Client: A glutamate sits on a strand of my target, a MobA-like NTP transferase domain-containing protein, beside a helical stretch bearing prolines. What does a nanobody need there?

The target sequence: MTLAGIVLAAGRSARMGSPKALLDFRGLPFAVRILEALEALEVKTRVVVLGPDAPRILPAIAGHDCIIVENPEPETGPIASLRGALRALQPLQPGAALVWPVDLPHVRVTTVERVLEAHRRTGGKAVVPMFGERRGHPVIWGSALFSELLESPEATRAGARSVLHKHEKELVTVAVDDPAVIDEVNTPEDYERLVREWNRDIY

The starting nanobody: QLQLVESGGGLVQAGGSLRLSCTASGSTAAAGWFRQGPGKEREFVASIDVSDGSTYYVDSVKGRFTISRDNAKNTLYLQMNSLKSEDTAVYYCAAFVREDFIWEPHWGKGTRVTVSS

The predicted pose of the binder on its target:
């Protein structure tokens, strides 16, 4: 039973001057950091979802073996990107998908390994890392939820979190001590904090 | 099938210049240059967005290299000035086409550039 990795990188670049996928973290673009982490975790089926900045981002990721999916309308929210990735994966019939937003490049490989291990152990419909009481990323979705993610009107309106809510009793949570799972890099100020705090913390 | 043919490589002294060309057999949506030095992994050098002509460079070549495109000839160029020994590599052309919301990379076979001291 294969698990696919999905990197969500369709967001616009206007506020940052560069696509977030191409921002540098410890010498590599965000998207490349995540792809290398997935490779190290032996997640062999990988999807990257790109938006209108795809021509700028494609060269940076072209050396990595992955399926590159376009979301031409990123304003419709991250659910549209997730749906595009799941459609591209249908012929491969993966048993689960690990969904990793590009704005969290600093989630530790060991943290993601714990999420993957919890999925292997439980076979849960969804596996979510927790920092304190806050739910974070990357999230694993079991294939039992794929049709609901793809088709739910509630997910169209309220995003993939609406599917987690409907399946609360079947949700597997993983307590982690990695604050990166909830620390999205969305603004120039967030990026300066990332560079200042995470480059100086050796771990 | 889309074919990419690079040319213009060779031996040049440090501080010199070379111009690489890459001719595509058909239309592409995005294109770029990559290089692979001895014992190193392939790395990005420069790209151009076909839709608006915007160009992007790795920091180590900014101000020295210029990417350009001739749409009528389906040809991508890389003008390399002020060459350094660390620019020694096989240079690859890459082009990207989109079909059914999937991006597909295509690679040339490469052209060798050697910069001597």
């Amino acid at each position: 039973m294969t698990l696919a990795g999905i990197v969500l990188a369709a967001g616009r670049s206007a506020r940052m001057g560069s696509p977030k996928a191409l921002l540098d973290f410890r010498g590599l673009p965000f998207a490349v950091r995540i792809l290398e982490a997935l490779e190290a975790l032996e997640v062999k089926t990988r999807v990257v979802v790109l938006g209108p900045d795809a021509p700028r981002i494609l060269p940076a990721i072209a050396g990595h073996d992955c399926i590159i999916v376009e979301n031409p309308e990123p304003e419709t929210g991250p659910i549209a990107s997730l749906r595009g990735a799941l459609r591209a994966l249908q012929p491969l019939q993966p048993g689960a998908a690990l969904v990793w937003p590009v704005d969290l490049p600093h989630v530790r490989v060991t943290t993601v390994e714990r999420v993957l291990e919890a999925h292997r152990r439980t076979g849960g419909k969804a596996v979510v890392p927790m920092f304190g009481e806050r739910r974070g990323h990357p999230v694993i979705w079991g294939s039992a939820l794929f049709s609901e993610l793809l088709e739910s009107p509630e997910a169209t309106r309220a995003g993939a979190r609406s599917v987690l809510h409907k399946h609360e009793k079947e949700l597997v949570t993983v307590a982690v001590d990695d604050p990166a799972v909830i620390d999205e890099v969305n603004t120039p100020e967030d990026y300066e904090r990332l560079v200042r705090e995470w480059n100086r913390d050796i771990y | 099938q889309l074919q990419l043919v690079e040319s213009g490589g060779g031996l040049v002294q440090a501080g010199g210049s070379l111009r690489l060309s890459c001719t595509a057999s058909g239309s592409t949506a995005a294109a770029g240059w990559f290089r692979q030095g001895p014992g190193k992994e392939r790395e990005f050098v420069a790209s151009i967005d076909v839709s608006d002509g915007s160009t992007y460079y790795v920091d180590s070549v900014k101000g020295r290299f210029t990417i350009s495109r001739d749409n009528a000839k389906n040809t991508l160029y890389l003008q390399m000035n002020s060459l350094k020994s660390e620019d020694t590599a096989v240079y690859y052309c890459a082009a990207f086409v989109r079909e059914d919301f999937i991006w597909e990379p295509h690679w040339g076979k490469g052209t060798r550039v050697t910069v001597s001291s």

Consultant: Every structure and binding verdict here comes from computation, not measurement. Numbering is sequential along each chain, not by an antibody scheme. That glutamate is target E70, which forms a salt bridge with binder R98. Binder F101 and W103 make backbone hydrogen bonds to the strand, while binder F34, F44 and F96 gather around target P59 in the helix.

Client: Were the binder to carry F96P/R98Q, how would it fare?

Consultant: Likely far worse than the start, with no reliable placement on the target. F96 covered target L58, P59 and A62, and R98 paired with target E70. Proline removes the aromatic ring and constrains the backbone, while glutamine removes the charge; either could be responsible.

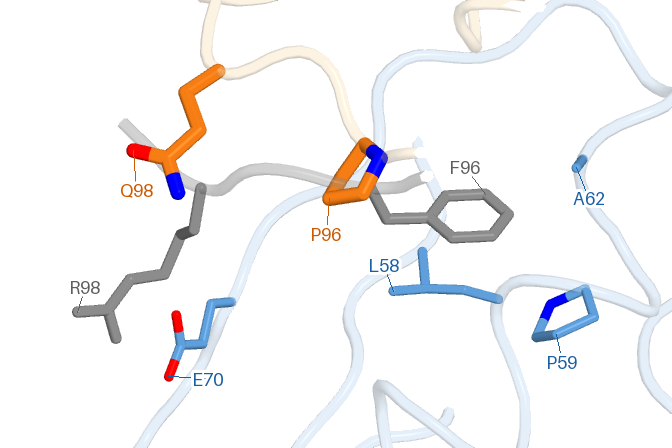
F96P/R98Q is overlaid on the earlier pose by target L58, P59, A62 and E70, with old side chains gray, new ones orange and target residues blue. Here and below, any dashes link polar atoms that lie close in one sampled model; the text goes by what most predictions agree on, which may be fewer bonds.

Client: Weaker or stronger with D49V/R98L?

Consultant: Much stronger, by prediction, and this becomes the current lead. D49 lay against target P55; valine touches both P55 and R56, plausibly suiting the nonpolar proline ring better than a charge does. L98 gives up the salt bridge but still rests against target E70, which binder W103 now touches and hydrogen-bonds. The credit can't be divided between the substitutions.

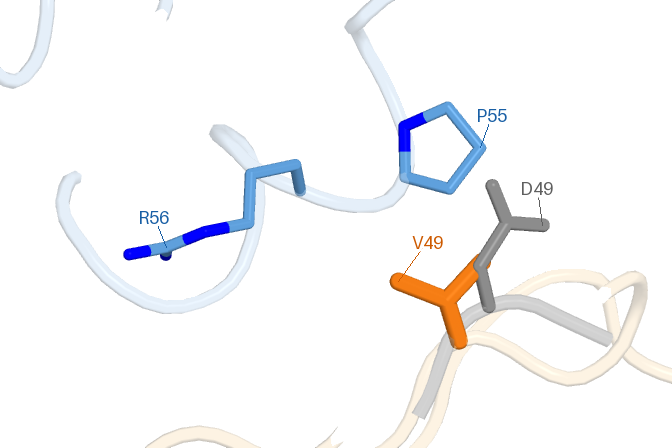
D49V is shown beside target P55 and R56.

Client: Does L98K/F101V impair binding?

Consultant: No, predicted binding is about the same, and the lead stands. Lysine restores a salt bridge to target E70, but binder W103 loses its hold on that residue. V101 keeps the backbone bond to E70 while losing the ring's contact with target P72. Gains and losses may cancel.

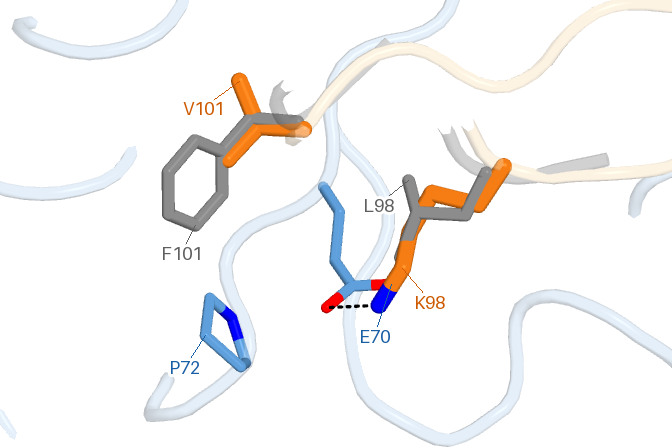
L98K/F101V is shown with target E70 and P72.

Client: Suppose F96I/W103S goes in. What happens?

Consultant: Predicted binding drops sharply, and no trustworthy pose emerges. W103 lay across target A54, L58, I68 and E70, between helix and strand, and F96 covered the helix. Shrinking both probably strips away too much nonpolar surface.

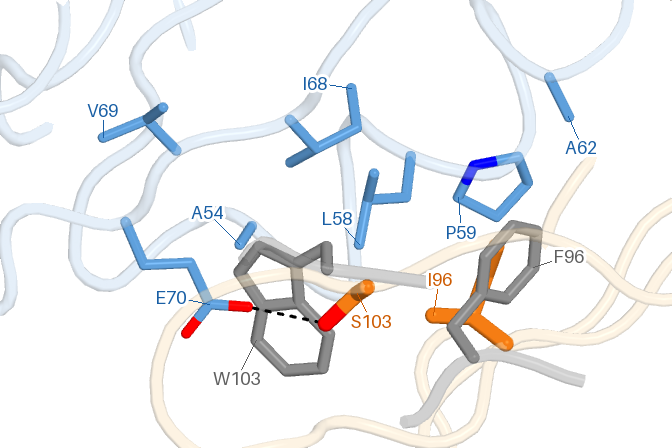
F96I/W103S is shown with target A54, L58, P59, A62, I68 and E70.

Client: Good or bad for binding: Y56F/F101L?

Consultant: Neither, as modelled, so it isn't carried forward. Binder F56 loses tyrosine's hydrogen bond to target R56 but still leans on it. L101 preserves the backbone bond to target E70 and the contact with target P72. Neither the hydroxyl at 56 nor the ring at 101 seems essential here.

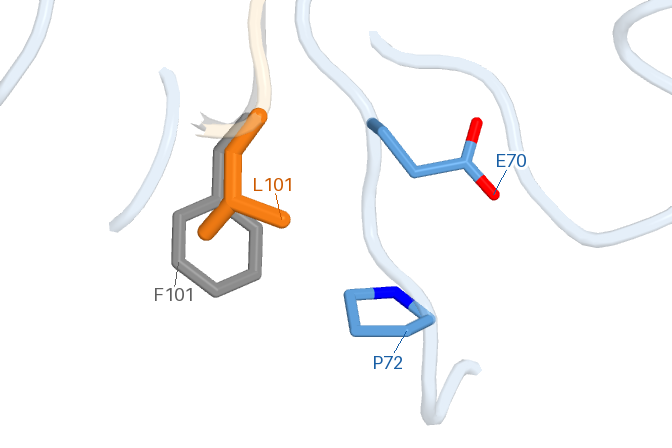
F101L is shown beside target E70 and P72.

Client: Would you keep or drop I102Y/W103V?

Consultant: Drop it; predicted binding suffers badly, and the binder's placement becomes uncertain. I102 only grazed target I67, I68, V69 and A88, whereas W103 spanned helix and strand. Losing tryptophan is the likelier cause, though the bulkier Y102 may contribute.

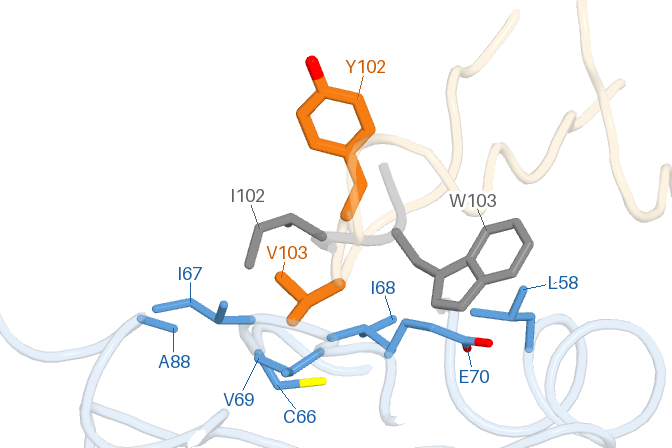
I102Y/W103V is overlaid on the earlier pose near target L58, I67, I68, V69, E70 and A88.

Client: How would F101V/W103Y fare against the current lead?

Consultant: Likely better, and it becomes the current lead, with D49V/R98L retained. Y103 keeps tryptophan's contacts with target A54, L58, I68 and E70 and its backbone bond to I68, though not the hydrogen bond to E70. V101 keeps its backbone bond but leaves target P72. The smaller ring may fit more comfortably, but the contacts don't explain the gain.

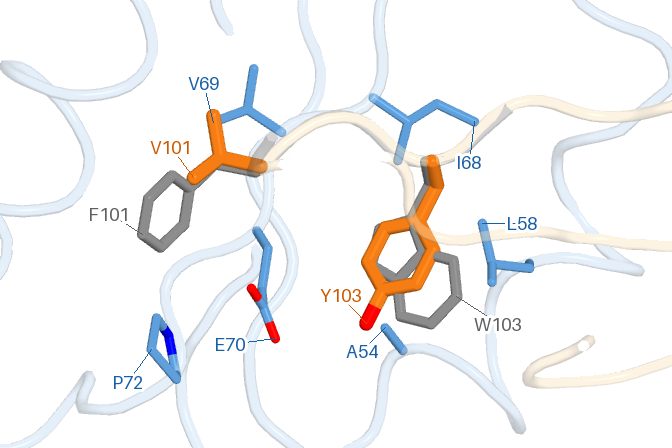
F101V/W103Y is shown with target A54, L58, I68, E70 and P72.

Client: Weaker or stronger with A29K/E104N?

Consultant: Neither, in the prediction, so the lead stays. Binder position 29 just brushes target P55 as alanine or lysine, and 104 makes no consistent contact either way. These peripheral positions appear to tolerate the charge changes.

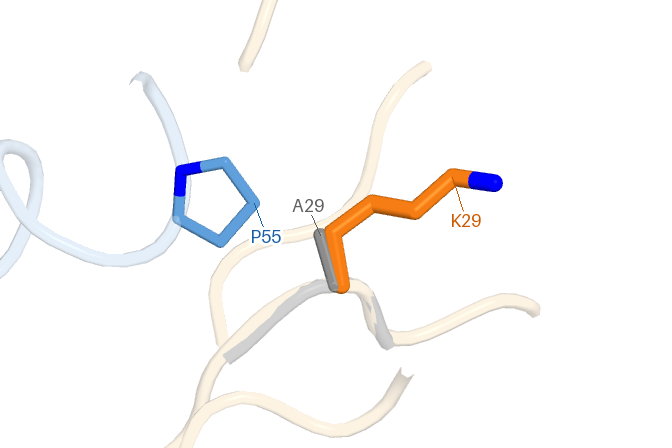
A29K is shown near target P55.

Client: Does S47R/V49L impair binding?

Consultant: Yes, predicted binding is severely impaired. S47 sat against target P59; arginine keeps that contact but brings its positive charge close to target R56. V49 touches only target P55 in this lead, while leucine also reaches R56, which binder Y56 no longer contacts. Repulsion and crowding are both plausible.

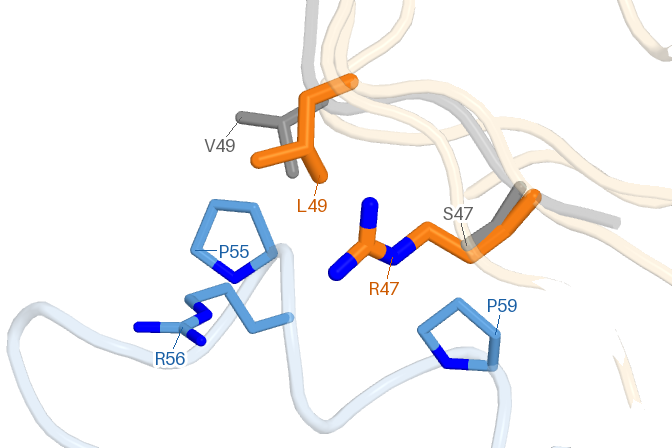
S47R/V49L is shown with target P55, R56 and P59.

Client: What happens with V49Y/L98K?

Consultant: Computed binding falls steeply, even though K98 adds a salt bridge to target E70. Y49 extends from target P55 to R56, and binder Y56 again loses that arginine. Since K98 is tolerated in an earlier mutant, I suspect the bulk at 49.

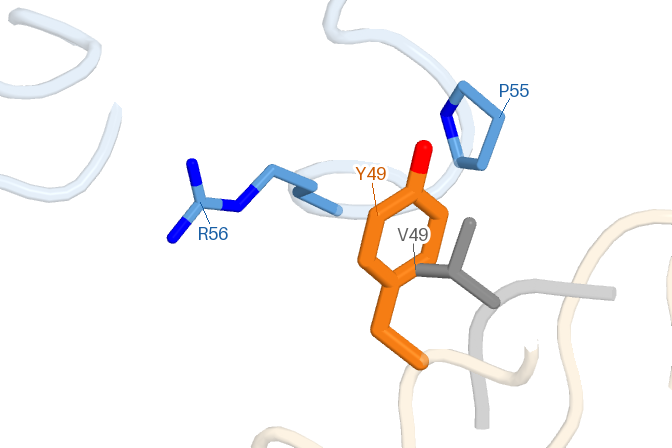
V49Y is shown beside target P55 and R56.

Client: Good or bad: V49A/V50T?

Consultant: Very bad, by prediction. A49 touches target R56 as well as P55, and T50 skims P55 where valine had no lasting contact. Binder A30 and I102 even gain contacts with target L58 and I67, respectively. None of that explains the loss, though alanine may fill valine's space poorly.

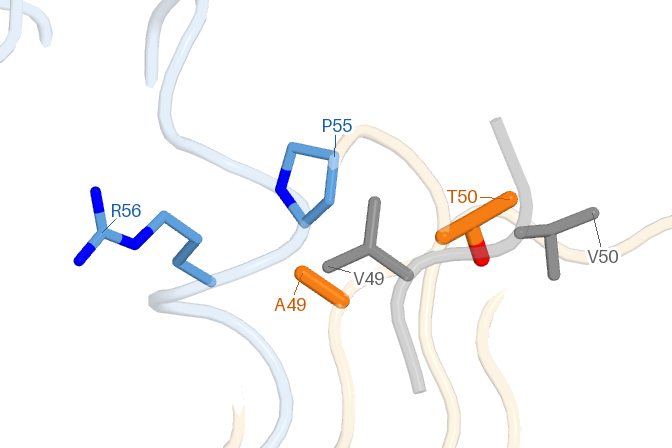
V49A/V50T is shown with target P55 and R56.

Client: Keep or drop S47R/Y103L?

Consultant: Drop it; modelled binding is far weaker, and the binder sits differently. R47 leaves target P59 for salt bridges with target E36 and E39 and a hydrogen bond to the G63 backbone. L103 abandons the strand for target R33 and E36. These new contacts apparently can't replace the original site.

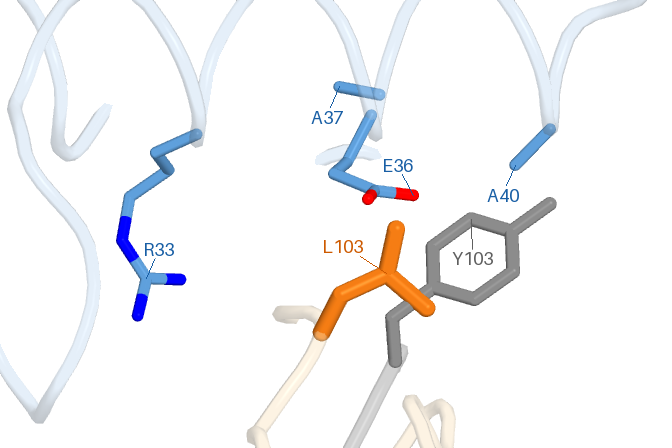
Y103L is shown near target R33, E36, A37 and A40, with the earlier binder overlaid on the mutant's pose.

Client: Were the binder to carry Y56N/L98F, how would it compare?

Consultant: Likely far worse than the current lead. Binder Y56 rested on target R56, and the shorter asparagine has no stable contact. F98 touches target E70 as leucine did. The lost contact could matter, as could a bulky ring beside the glutamate.

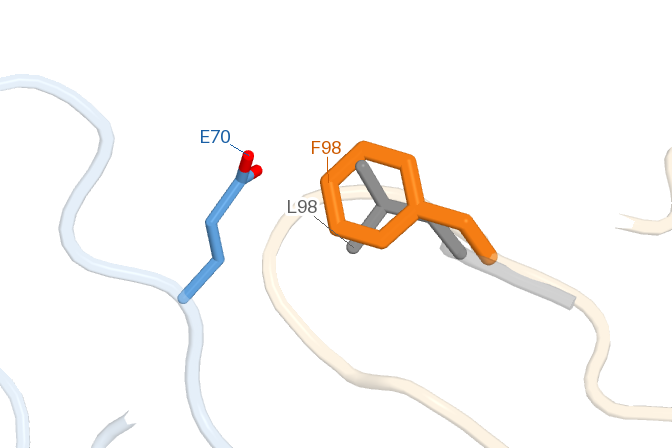
L98F is shown beside target E70.

Client: Weaker or stronger with Y56W/L98F?

Consultant: Much weaker, as predicted. W56 still meets target R56, F98 still meets target E70, and binder Y103 gains a hydrogen bond to E70, so the contacts offer no explanation. Sharing F98 with the previous mutant makes it a suspect, without isolating it.

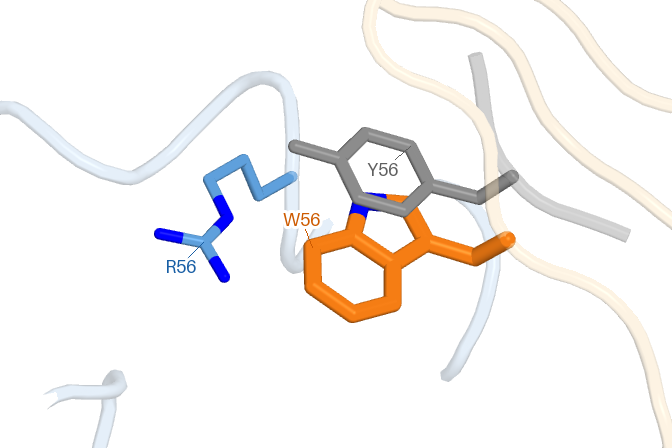
Y56W is shown beside target R56.

Client: Does S47R/Y56F impair binding?

Consultant: Yes, the expected loss is large. R47 keeps serine's contact with target P59 but presses against the like-charged target R56, which binder F56 no longer holds. Because Y56F is tolerated in an earlier mutant, arginine is the likelier problem.

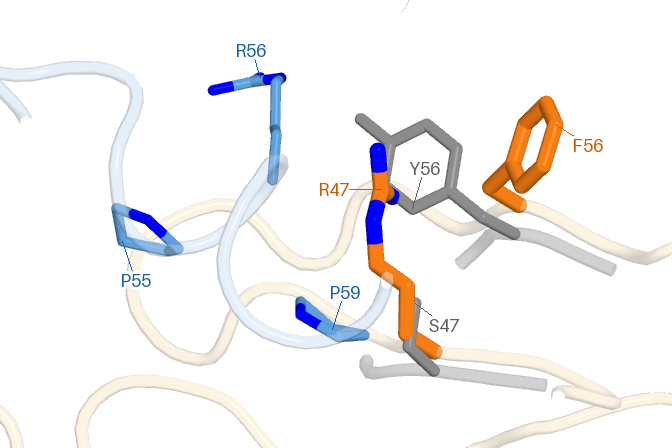
S47R/Y56F is shown with target P55, R56 and P59.

Client: Suppose A29Y/V101F is introduced. What then?

Consultant: Predicted binding decreases greatly. Y29, like alanine, only grazes target P55. F101 keeps the backbone bond to target E70 and regains P72. Elsewhere, binder Y103 gains target V69, while binder F96 loses target P59. That may reflect a shift away from the helix, but which substitution causes it is unclear.

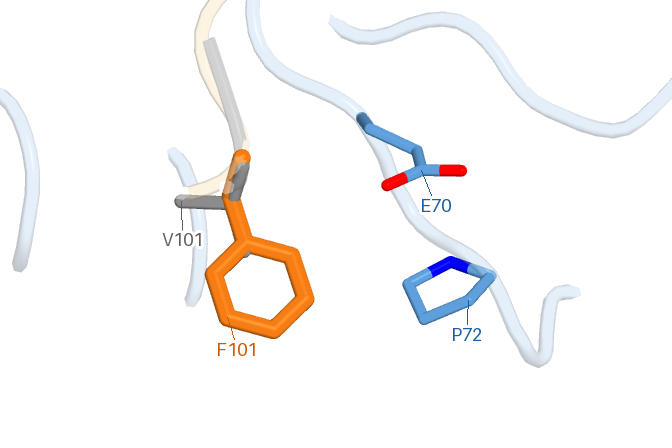
V101F is shown beside target E70 and P72.

Client: Good or bad for binding: V49A/Y103W?

Consultant: Bad, by a wide predicted margin. Tryptophan retains tyrosine's contacts and adds a hydrogen bond to target E70. A49 touches target R56 as well as P55, while binder Y56 loses that arginine. Tryptophan serves in earlier leads, and both A49 mutants do poorly, so alanine probably contributes.

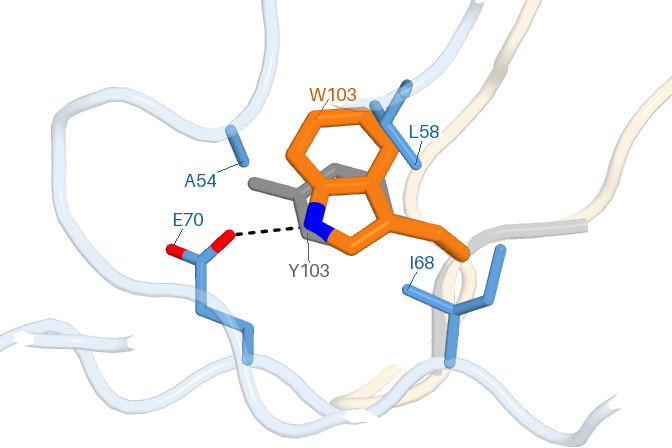
Y103W is shown with target A54, L58, I68 and E70.

Client: Would you keep V101Y/Y103V?

Consultant: Drop it; computed binding is far poorer, with no dependable pose. V101 and Y103 made backbone bonds to target E70 and I68, respectively. Those bonds need no ring in principle, but valine at 103 probably can't reach across to the target helix as tyrosine does. Y101 may also play a part.

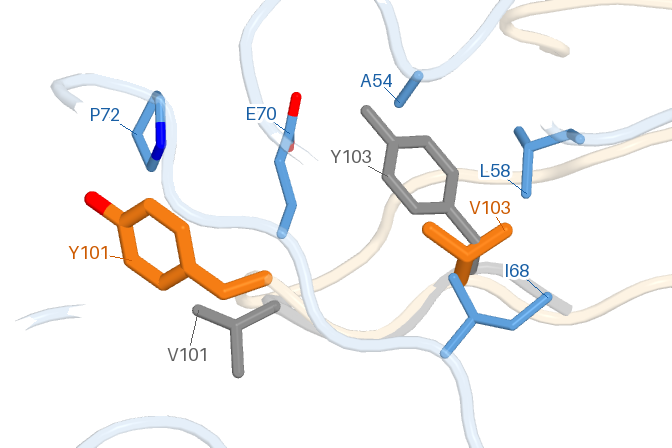
V101Y/Y103V is shown with target A54, L58, I68, E70 and P72.

Client: Which design comes out best overall?

Consultant: The one carrying D49V/R98L/F101V/W103Y. It is predicted to bind far better than the start, with a confidently modelled interface.

Its sequence: QLQLVESGGGLVQAGGSLRLSCTASGSTAAAGWFRQGPGKEREFVASIVVSDGSTYYVDSVKGRFTISRDNAKNTLYLQMNSLKSEDTAVYYCAAFVLEDVIYEPHWGKGTRVTVSS

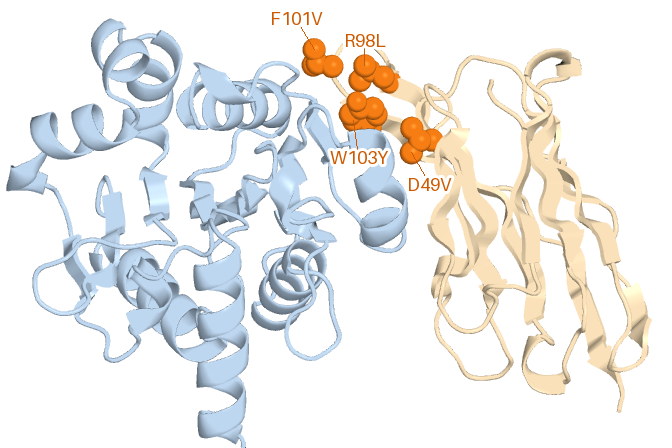
The whole final complex shows the target pale blue and the binder pale orange, with side chains that differ from the start as orange spheres.

Client: So what does this target want from a binder?

Consultant: The predictions favor backbone pairing with its strand and nonpolar cover over its helix. Binder 101 and 103 bond to the backbone of target E70 and I68. Position 103 also wants an aromatic ring reaching target A54 and L58, with tyrosine in the best design, while valine suffices at 101. Binder F34, F44, F96 and W107 cover the patch around target P59 and A62, though only F96 is varied among them.

Near target P55 and R56, the predictions favor a small serine at binder 47, valine at 49 and a tyrosine-sized ring at 56. Leucine serves at 98, so a salt bridge to target E70 appears optional.

They disfavor arginine at 47, smaller or bulkier replacements for valine at 49, phenylalanine at 98, and losing the ring at 96 or 103. Since the substitutions all come in pairs, each single-position preference remains an inference.